Biochemist: The target is a ParB/Srx family N-terminal domain-containing protein from Enterobacteriaceae: MVATNTTAKKPAKTTRQTKSAEKIAQSTEQKLVQLLADTPVQIFPYSRLSHTDLNTRIIPHTDQEVEEMADSIQAMGILQNLIGAELPDGTIGIVGGEGRRRGTGILVMRGVLDADTPFVPVKVLPVEMAVAASMIENGRRKNMHPAEQIIGLR

The starting binder is a 64-residue minibinder: SERKRMIRAKYRRLVEEAKEEYREEGIPLNSNAFMIEMLFLRYQYRQALRAAAAEDGDDDDDDE

Folding the sequences together gives this model.
Amino acid sequence: MVATNTTAKKPAKTTRQTKSAEKIAQSTEQKLVQLLADTPVQIFPYSRLSHTDLNTRIIPHTDQEVEEMADSIQAMGILQNLIGAELPDGTIGIVGGEGRRRGTGILVMRGVLDADTPFVPVKVLPVEMAVAASMIENGRRKNMHPAEQIIGLR
Amino acid sequence: SERKRMIRAKYRRLVEEAKEEYREEGIPLNSNAFMIEMLFLRYQYRQALRAAAAEDGDDDDDDE
Repeated sequence: MVATNTTAKKPAKTTRQTKSAEKIAQSTEQKLVQLLADTPVQIFPYSRLSHTDLNTRIIPHTDQEVEEMADSIQAMGILQNLIGAELPDGTIGIVGGEGRRRGTGILVMRGVLDADTPFVPVKVLPVEMAVAASMIENGRRKNMHPAEQIIGLR
Repeated sequence: SERKRMIRAKYRRLVEEAKEEYREEGIPLNSNAFMIEMLFLRYQYRQALRAAAAEDGDDDDDDE
């Protein structure tokens, strides 16, 4: 007797919609991760960096937190690169790591760092990709600010 | 230009397709996943416009 093969074993009965959007998001995220991996870290002086409204951080650092960041940077340097994009005015707009940029600014104000001395490690990306990369990195590190965790996450 | 308009129409269509797909999956359009998708599309659109301008010599600033 011939065995039937009517089991068109459909691993996915709702695959068409759910997997389509998830697959697109996964592919896009993987491309961003690869772009980040291929983007070299460049060292910039503080004077080349600027604030942008493109930060993904919802709650800005307090002055106390920035002072503590400055103390940490003075003691250990900047251990994690920032994420930035070149702006029309020629500066590097910081999209990720604004606290480290401000902390470096404190060191310049303290006179322990020259504003024109190359010091700050930054990955420079097209502005759209810098924003996207900052969003991915924040999500992967589970946010560093307790208030932001309570407000933005459950 | 005609080429710029065709590129803009293509990417507008891709955005609407992505919105529909995410909506069908129940993924909010204010989610990080959707925002990242839109940022990627915007980057591709901008690069397509730059390539078209360099090829046609129409690289003025009257784009939005």

Where do they meet?

Structural biologist: The binder's second helix lies against two largely helical stretches of the target, around A21 to K31 and P126 to I136. All structures and binding outcomes here are computed, with no measurements behind them. Each variant is compared with its parent, the best design so far.

Biochemist: Binder R42 and R46 both touch target E128, R46 through a salt bridge. Should I expect R42→N/R46→K to boost binding?

Structural biologist: No, expect a decline. The variant cannot be placed reliably. Arginine's reach may matter beside this glutamate, though either substitution could be responsible.

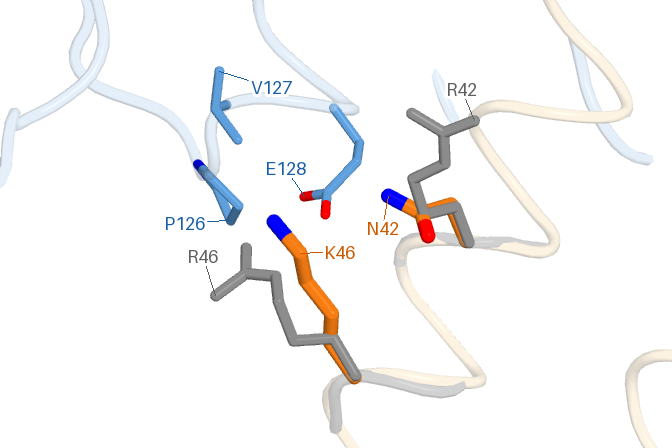
R42→N/R46→K overlaid on the parent's pose near target E128, with old side chains gray, new ones orange and target residues blue. Each close-up shows one of several predicted models, with close polar atoms joined by dashes; the discussion ignores those that don't recur across predictions.

Biochemist: Binder Y43 rests against target P126, E128 and M129. What does Y43→K do to the strength of the complex?

Structural biologist: It is predicted to weaken it greatly, leaving no dependable binding mode. A flexible, charged chain probably cannot replace a broad ring against proline and methionine.

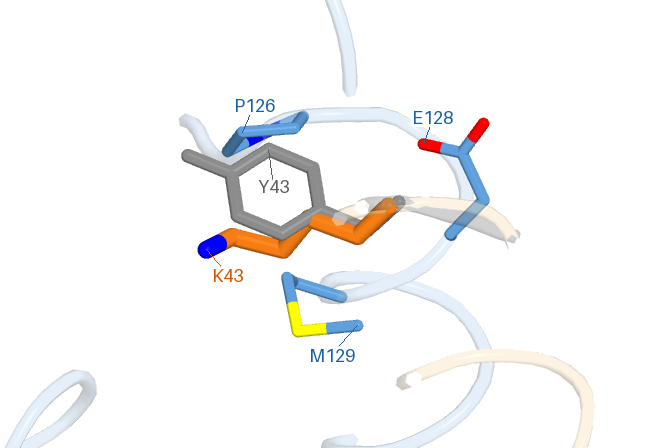
Y43→K overlaid on the parent's pose beside target P126, E128 and M129.

Biochemist: Binder Y22 has no consistent contact, while E37 hydrogen-bonds to target T28. Would Y22→F/E37→V be a gain or a loss?

Structural biologist: A predicted gain, making this the parent. F22 reaches target A21, and V37 nestles against target I24, A25 and T28. Binder E25 gains a hydrogen bond to target A21's backbone, while Y43 loses target E128. This mostly nonpolar patch seems to welcome hydrophobic side chains, but I cannot divide the credit.

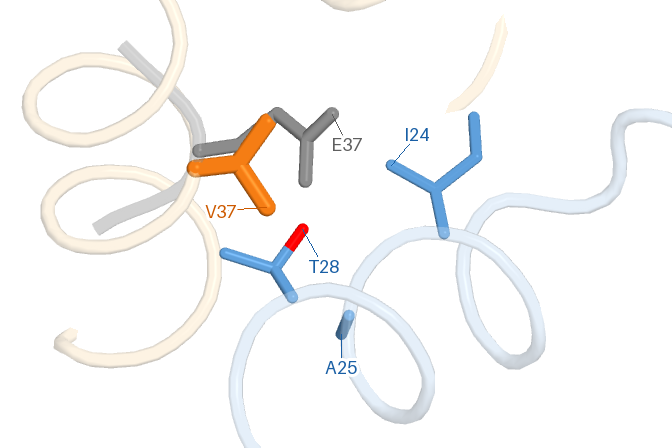
E37→V with target I24, A25 and T28.

Biochemist: Binder E17 makes no lasting contact, and N32 touches target M135. Should I expect E17→D/N32→F to help binding?

Structural biologist: No, expect a steep decline, with no trustworthy placement. The ring may crowd the target, or aspartate may destabilize the binder's first helix.

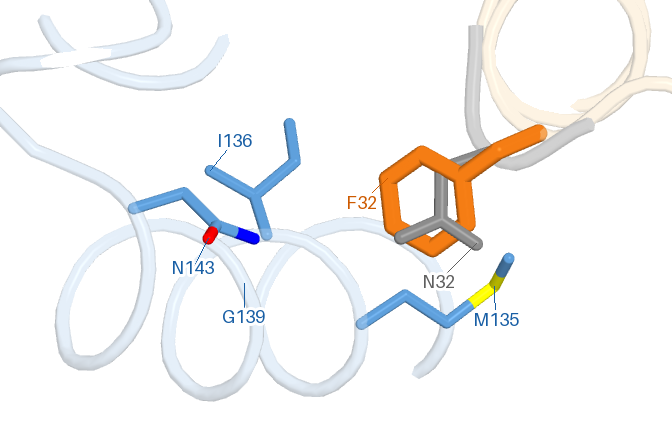
N32→F near target M135, I136 and G139.

Biochemist: What does A53→S, at a binder position off the interface, do to the complex?

Structural biologist: Nothing notable in the prediction, so the parent stays. Serine does not engage the target either.

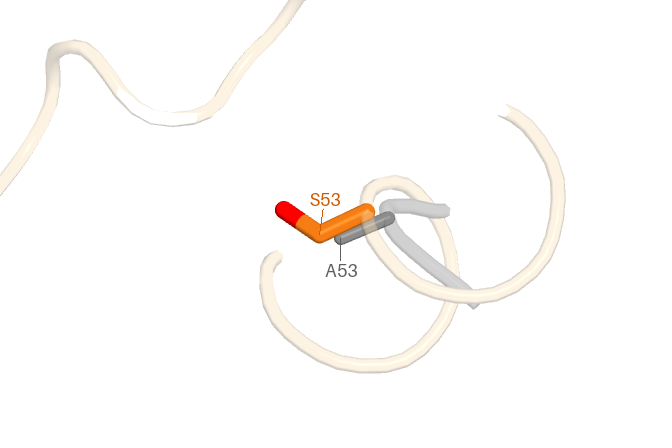
A53→S, with the old binder overlaid on the new pose and no target residue nearby.

Biochemist: Binder E21 touches target I24, Y43 meets target P126 and M129, and R46 pairs with target E128. Is E21→Q/Y43→R/R46→S a gain or a loss?

Structural biologist: A large predicted loss, and the binder's position becomes uncertain. Removing both the ring and the salt-bridging arginine is a plausible cause, though nothing is isolated.

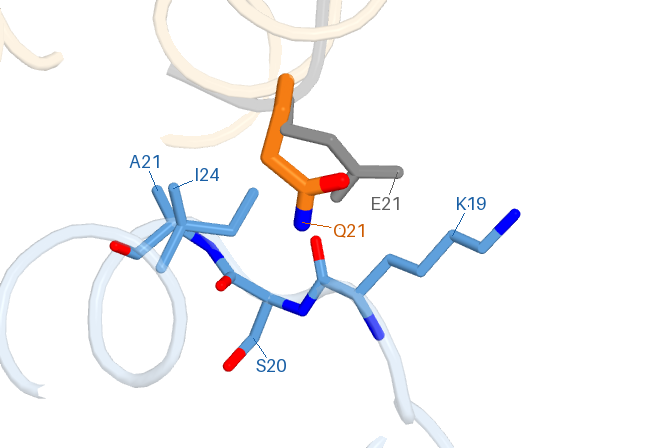
E21→Q overlaid on the parent's pose near target S20, A21 and I24.

Biochemist: Binder A52 has no regular target partner. Should I expect A52→V to boost binding?

Structural biologist: Yes, a boost is likely, and it is carried forward. Binder Y43 regains target E128, but V52 itself stays off the interface, so the contacts offer little explanation.

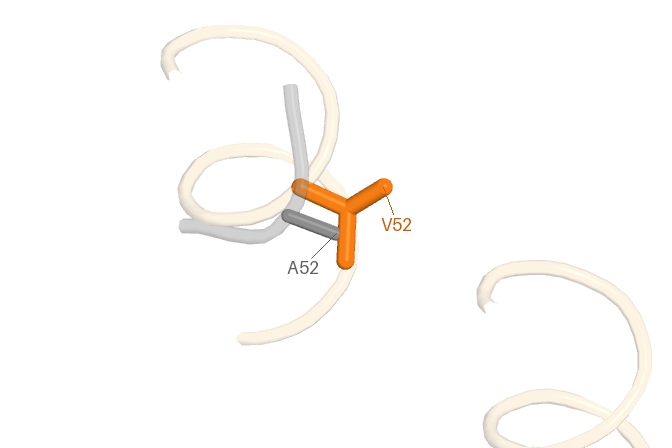
A52→V, with the old binder overlaid on the new pose and no target residue nearby.

Biochemist: Binder A33 grazes target A25, and F40 lies against target T28, K31 and M129. What does A33→V/F40→L do to the complex?

Structural biologist: It weakens it in the model. V33 meets target A25 more fully and L40 keeps the same partners. Leucine may cover them less well than a ring, or valine may suit the helix poorly.

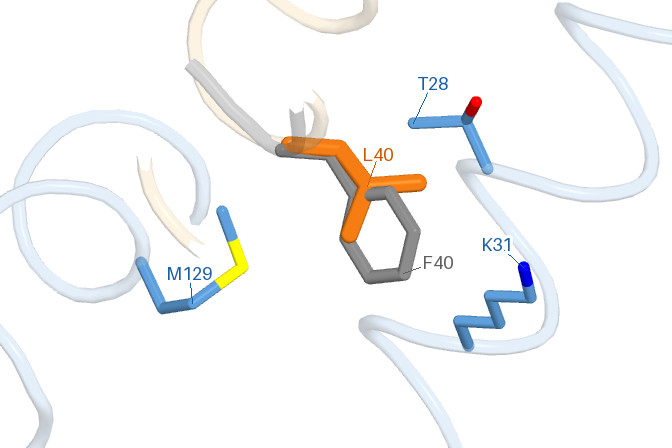
F40→L with target T28, K31 and M129.

Biochemist: Neither K19 nor E24 of the binder holds a steady contact. Would K19→R/E24→M be a gain or a loss?

Structural biologist: Neither one, by prediction, and the parent stands. The new side chains find no lasting partners either.

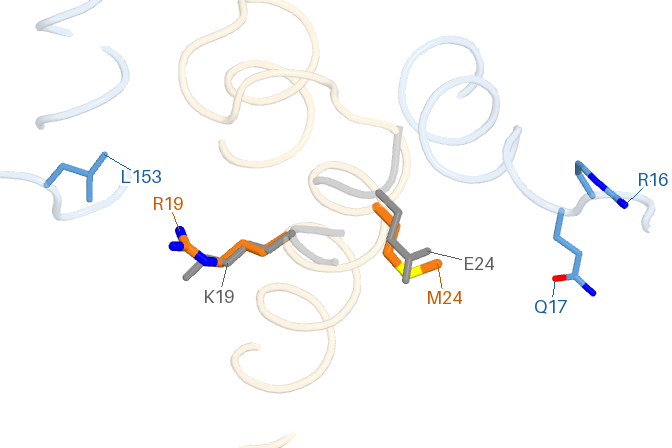
K19→R/E24→M with target R16, Q17 and L153.

Biochemist: In this parent, binder E21 touches target A21 and binder M38 touches target I151. Should I expect E21→A/M38→I to improve binding?

Structural biologist: No, expect about the same, so it is not kept. The new alanine retains its contact, I38 has none, and the binder shifts, with R42 and Y43 losing target E128. Those particular contacts appear dispensable.

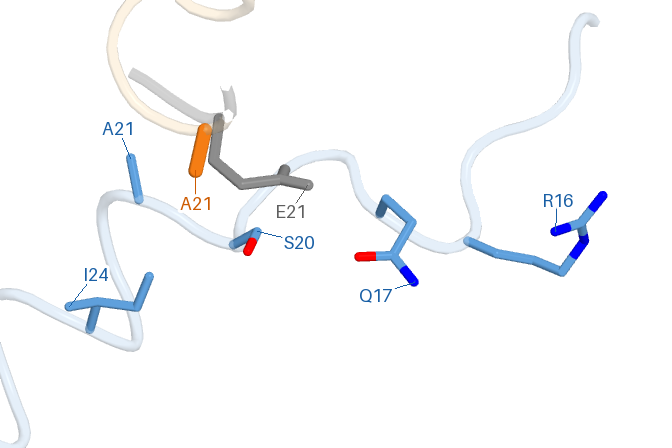
E21→A near target S20, A21 and I24.

Biochemist: Binder K19 has no steady partner. R42 touches target E128 and I150, hydrogen-bonding to the latter's backbone, and R46 salt-bridges to E128. What does K19→I/R42→Q/R46→K do?

Structural biologist: It is predicted to weaken the complex sharply, with no convincing arrangement. Replacing both arginines again goes badly, suggesting at least one matters, although K19→I could contribute.

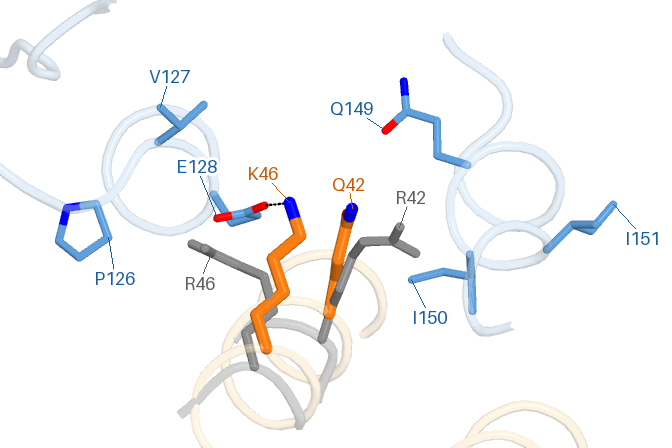
R42→Q/R46→K near target E128 and I150.

Biochemist: Binder L39 sits among target E128, V131, A132, I150 and I151. Would L39→T be a gain or a loss?

Structural biologist: A large predicted loss, without a reliable docked position. Threonine is shorter and more polar, probably a poor match for this mostly hydrophobic surface.

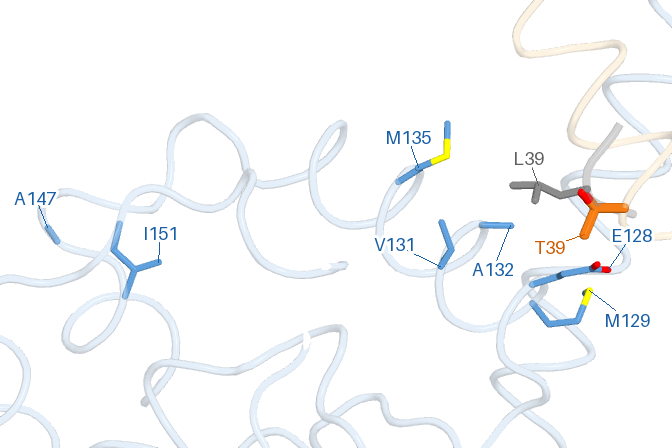
L39→T with target E128, V131, A132 and I151.

Biochemist: Should I expect L39→V, replacing that same leucine, to boost binding?

Structural biologist: No, expect a severe decline, again with uncertain placement. Valine is nonpolar, so polarity alone cannot explain both results. Both replacements are short and beta-branched, suggesting that leucine's reach or helix preference matters.

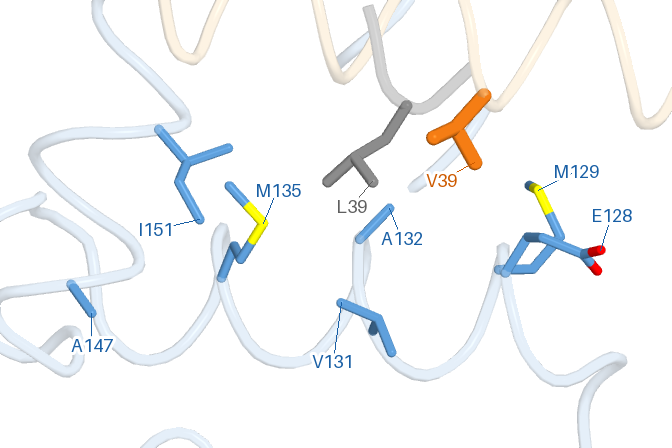
L39→V with target E128, V131, A132 and I151.

Biochemist: Binder F40 contacts target T28, K31 and M129, while D60 lies in a loop off the interface. What does F40→Y/D60→P do to the complex?

Structural biologist: It strengthens it in the prediction, giving a new parent. Y40 keeps the same partners and P60 has none. A ring with a polar tip may suit the spot beside target K31, but the contacts do not reveal which substitution helps.

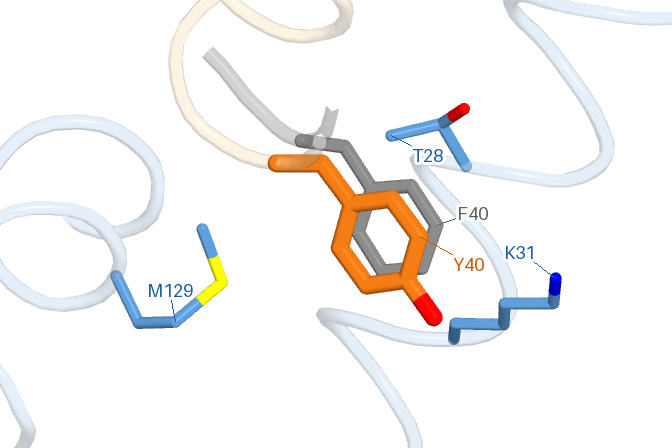
F40→Y with target T28, K31 and M129.

Biochemist: Binder A18 has no steady contact and A33 brushes target A25. Binder E25 touches target S20 and A21, hydrogen-bonding to the latter's backbone. Is A18→V/E25→D/A33→P a gain or a loss?

Structural biologist: A predicted gain, and all three are kept. D25 touches target K19 and A21 and hydrogen-bonds to the backbones of target S20 and A21. Binder E21 gains a hydrogen bond to target S20, and binder I27 reaches target A21. V18 stays uninvolved and P33 remains marginal. The shorter aspartate may cap the start of the target's helix, though its effect is not isolated.

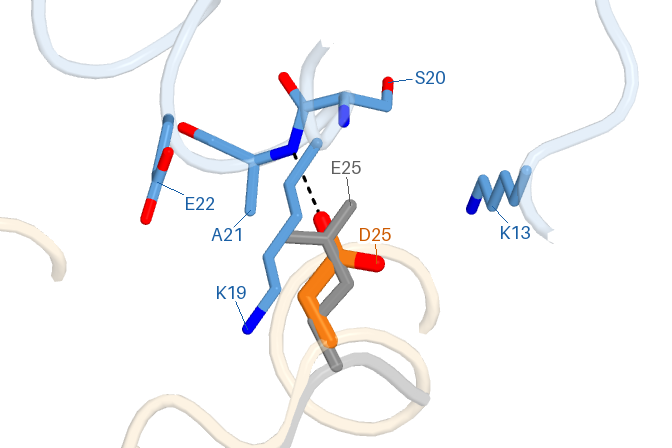
E25→D with target K19, S20 and A21.

Biochemist: Binder Y11 makes no consistent target contact. Should I expect Y11→R to boost binding?

Structural biologist: No, expect a large decline, with no credible placement. Interface contacts do not explain it; perhaps the tyrosine supports the binder's own fold.

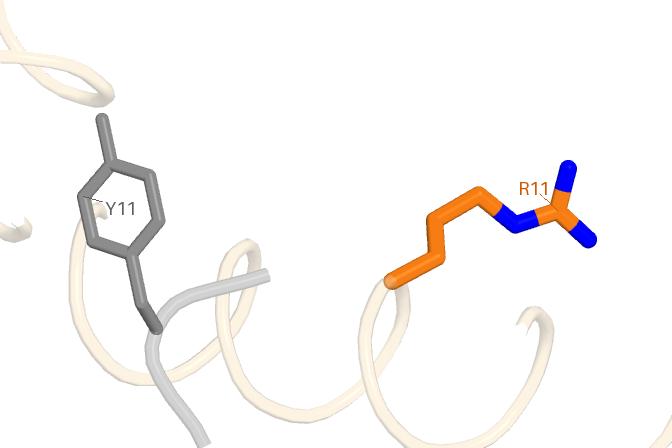
Y11→R overlaid on the parent's pose, with no target residue nearby.

Biochemist: Binder N32 touches target M135, and Q44 has no steady partner. What does N32→K/Q44→E do to the complex?

Structural biologist: Nothing notable is predicted, so the parent stays. K32 keeps the contact and hydrogen-bonds to the backbones of target M135 and N138, E44 remains unengaged, and binder I27 loses target A21. Extra hydrogen bonds need not bring a net benefit.

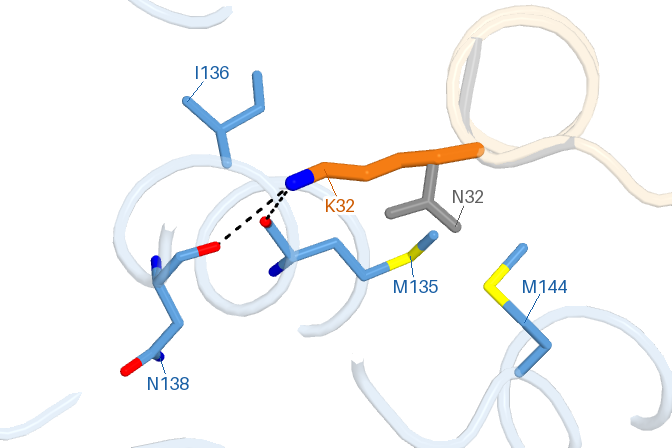
N32→K near target M135 and N138, with the old binder overlaid on the new pose.

Biochemist: Which design comes out best?

Structural biologist: The one carrying A18→V/Y22→F/E25→D/A33→P/E37→V/F40→Y/A52→V/D60→P. It is predicted to bind far better than the start, with a confidently modelled interface: SERKRMIRAKYRRLVEEVKEEFREDGIPLNSNPFMIVMLYLRYQYRQALRAVAAEDGDDPDDDE

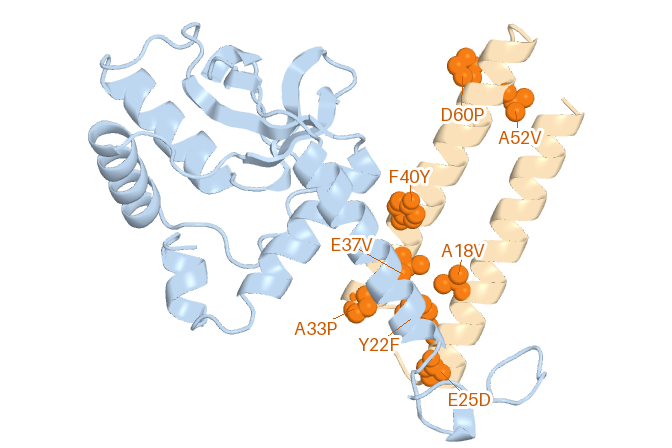
The final complex, with the target pale blue, the binder pale orange and side chains that differ from the start as orange spheres.

Biochemist: So what does this target want from a binder?

Structural biologist: The predictions favor a hydrophobic helical face with polar anchors at its edges. The clearest preferences, from single substitutions, are binder L39 against target V131 and A132, and Y43 against target P126 and M129. Binder I36, never varied, covers target A132, M135 and I136.

Combined substitutions suggest a small hydrophobic residue at binder position 37 for target I24 and A25, and an aromatic ring at 40 for target T28, K31 and M129. They also favor binder F22 beside target A21, D25 for the backbone of target S20 and A21, and retaining R42 and R46 beside target E128.

The models argue against short, branched residues at binder position 39, positive charge in place of Y43, replacing both arginines, and possibly a bulky ring at 32. They also warn against assuming positions off the interface are free to change, as Y11→R shows.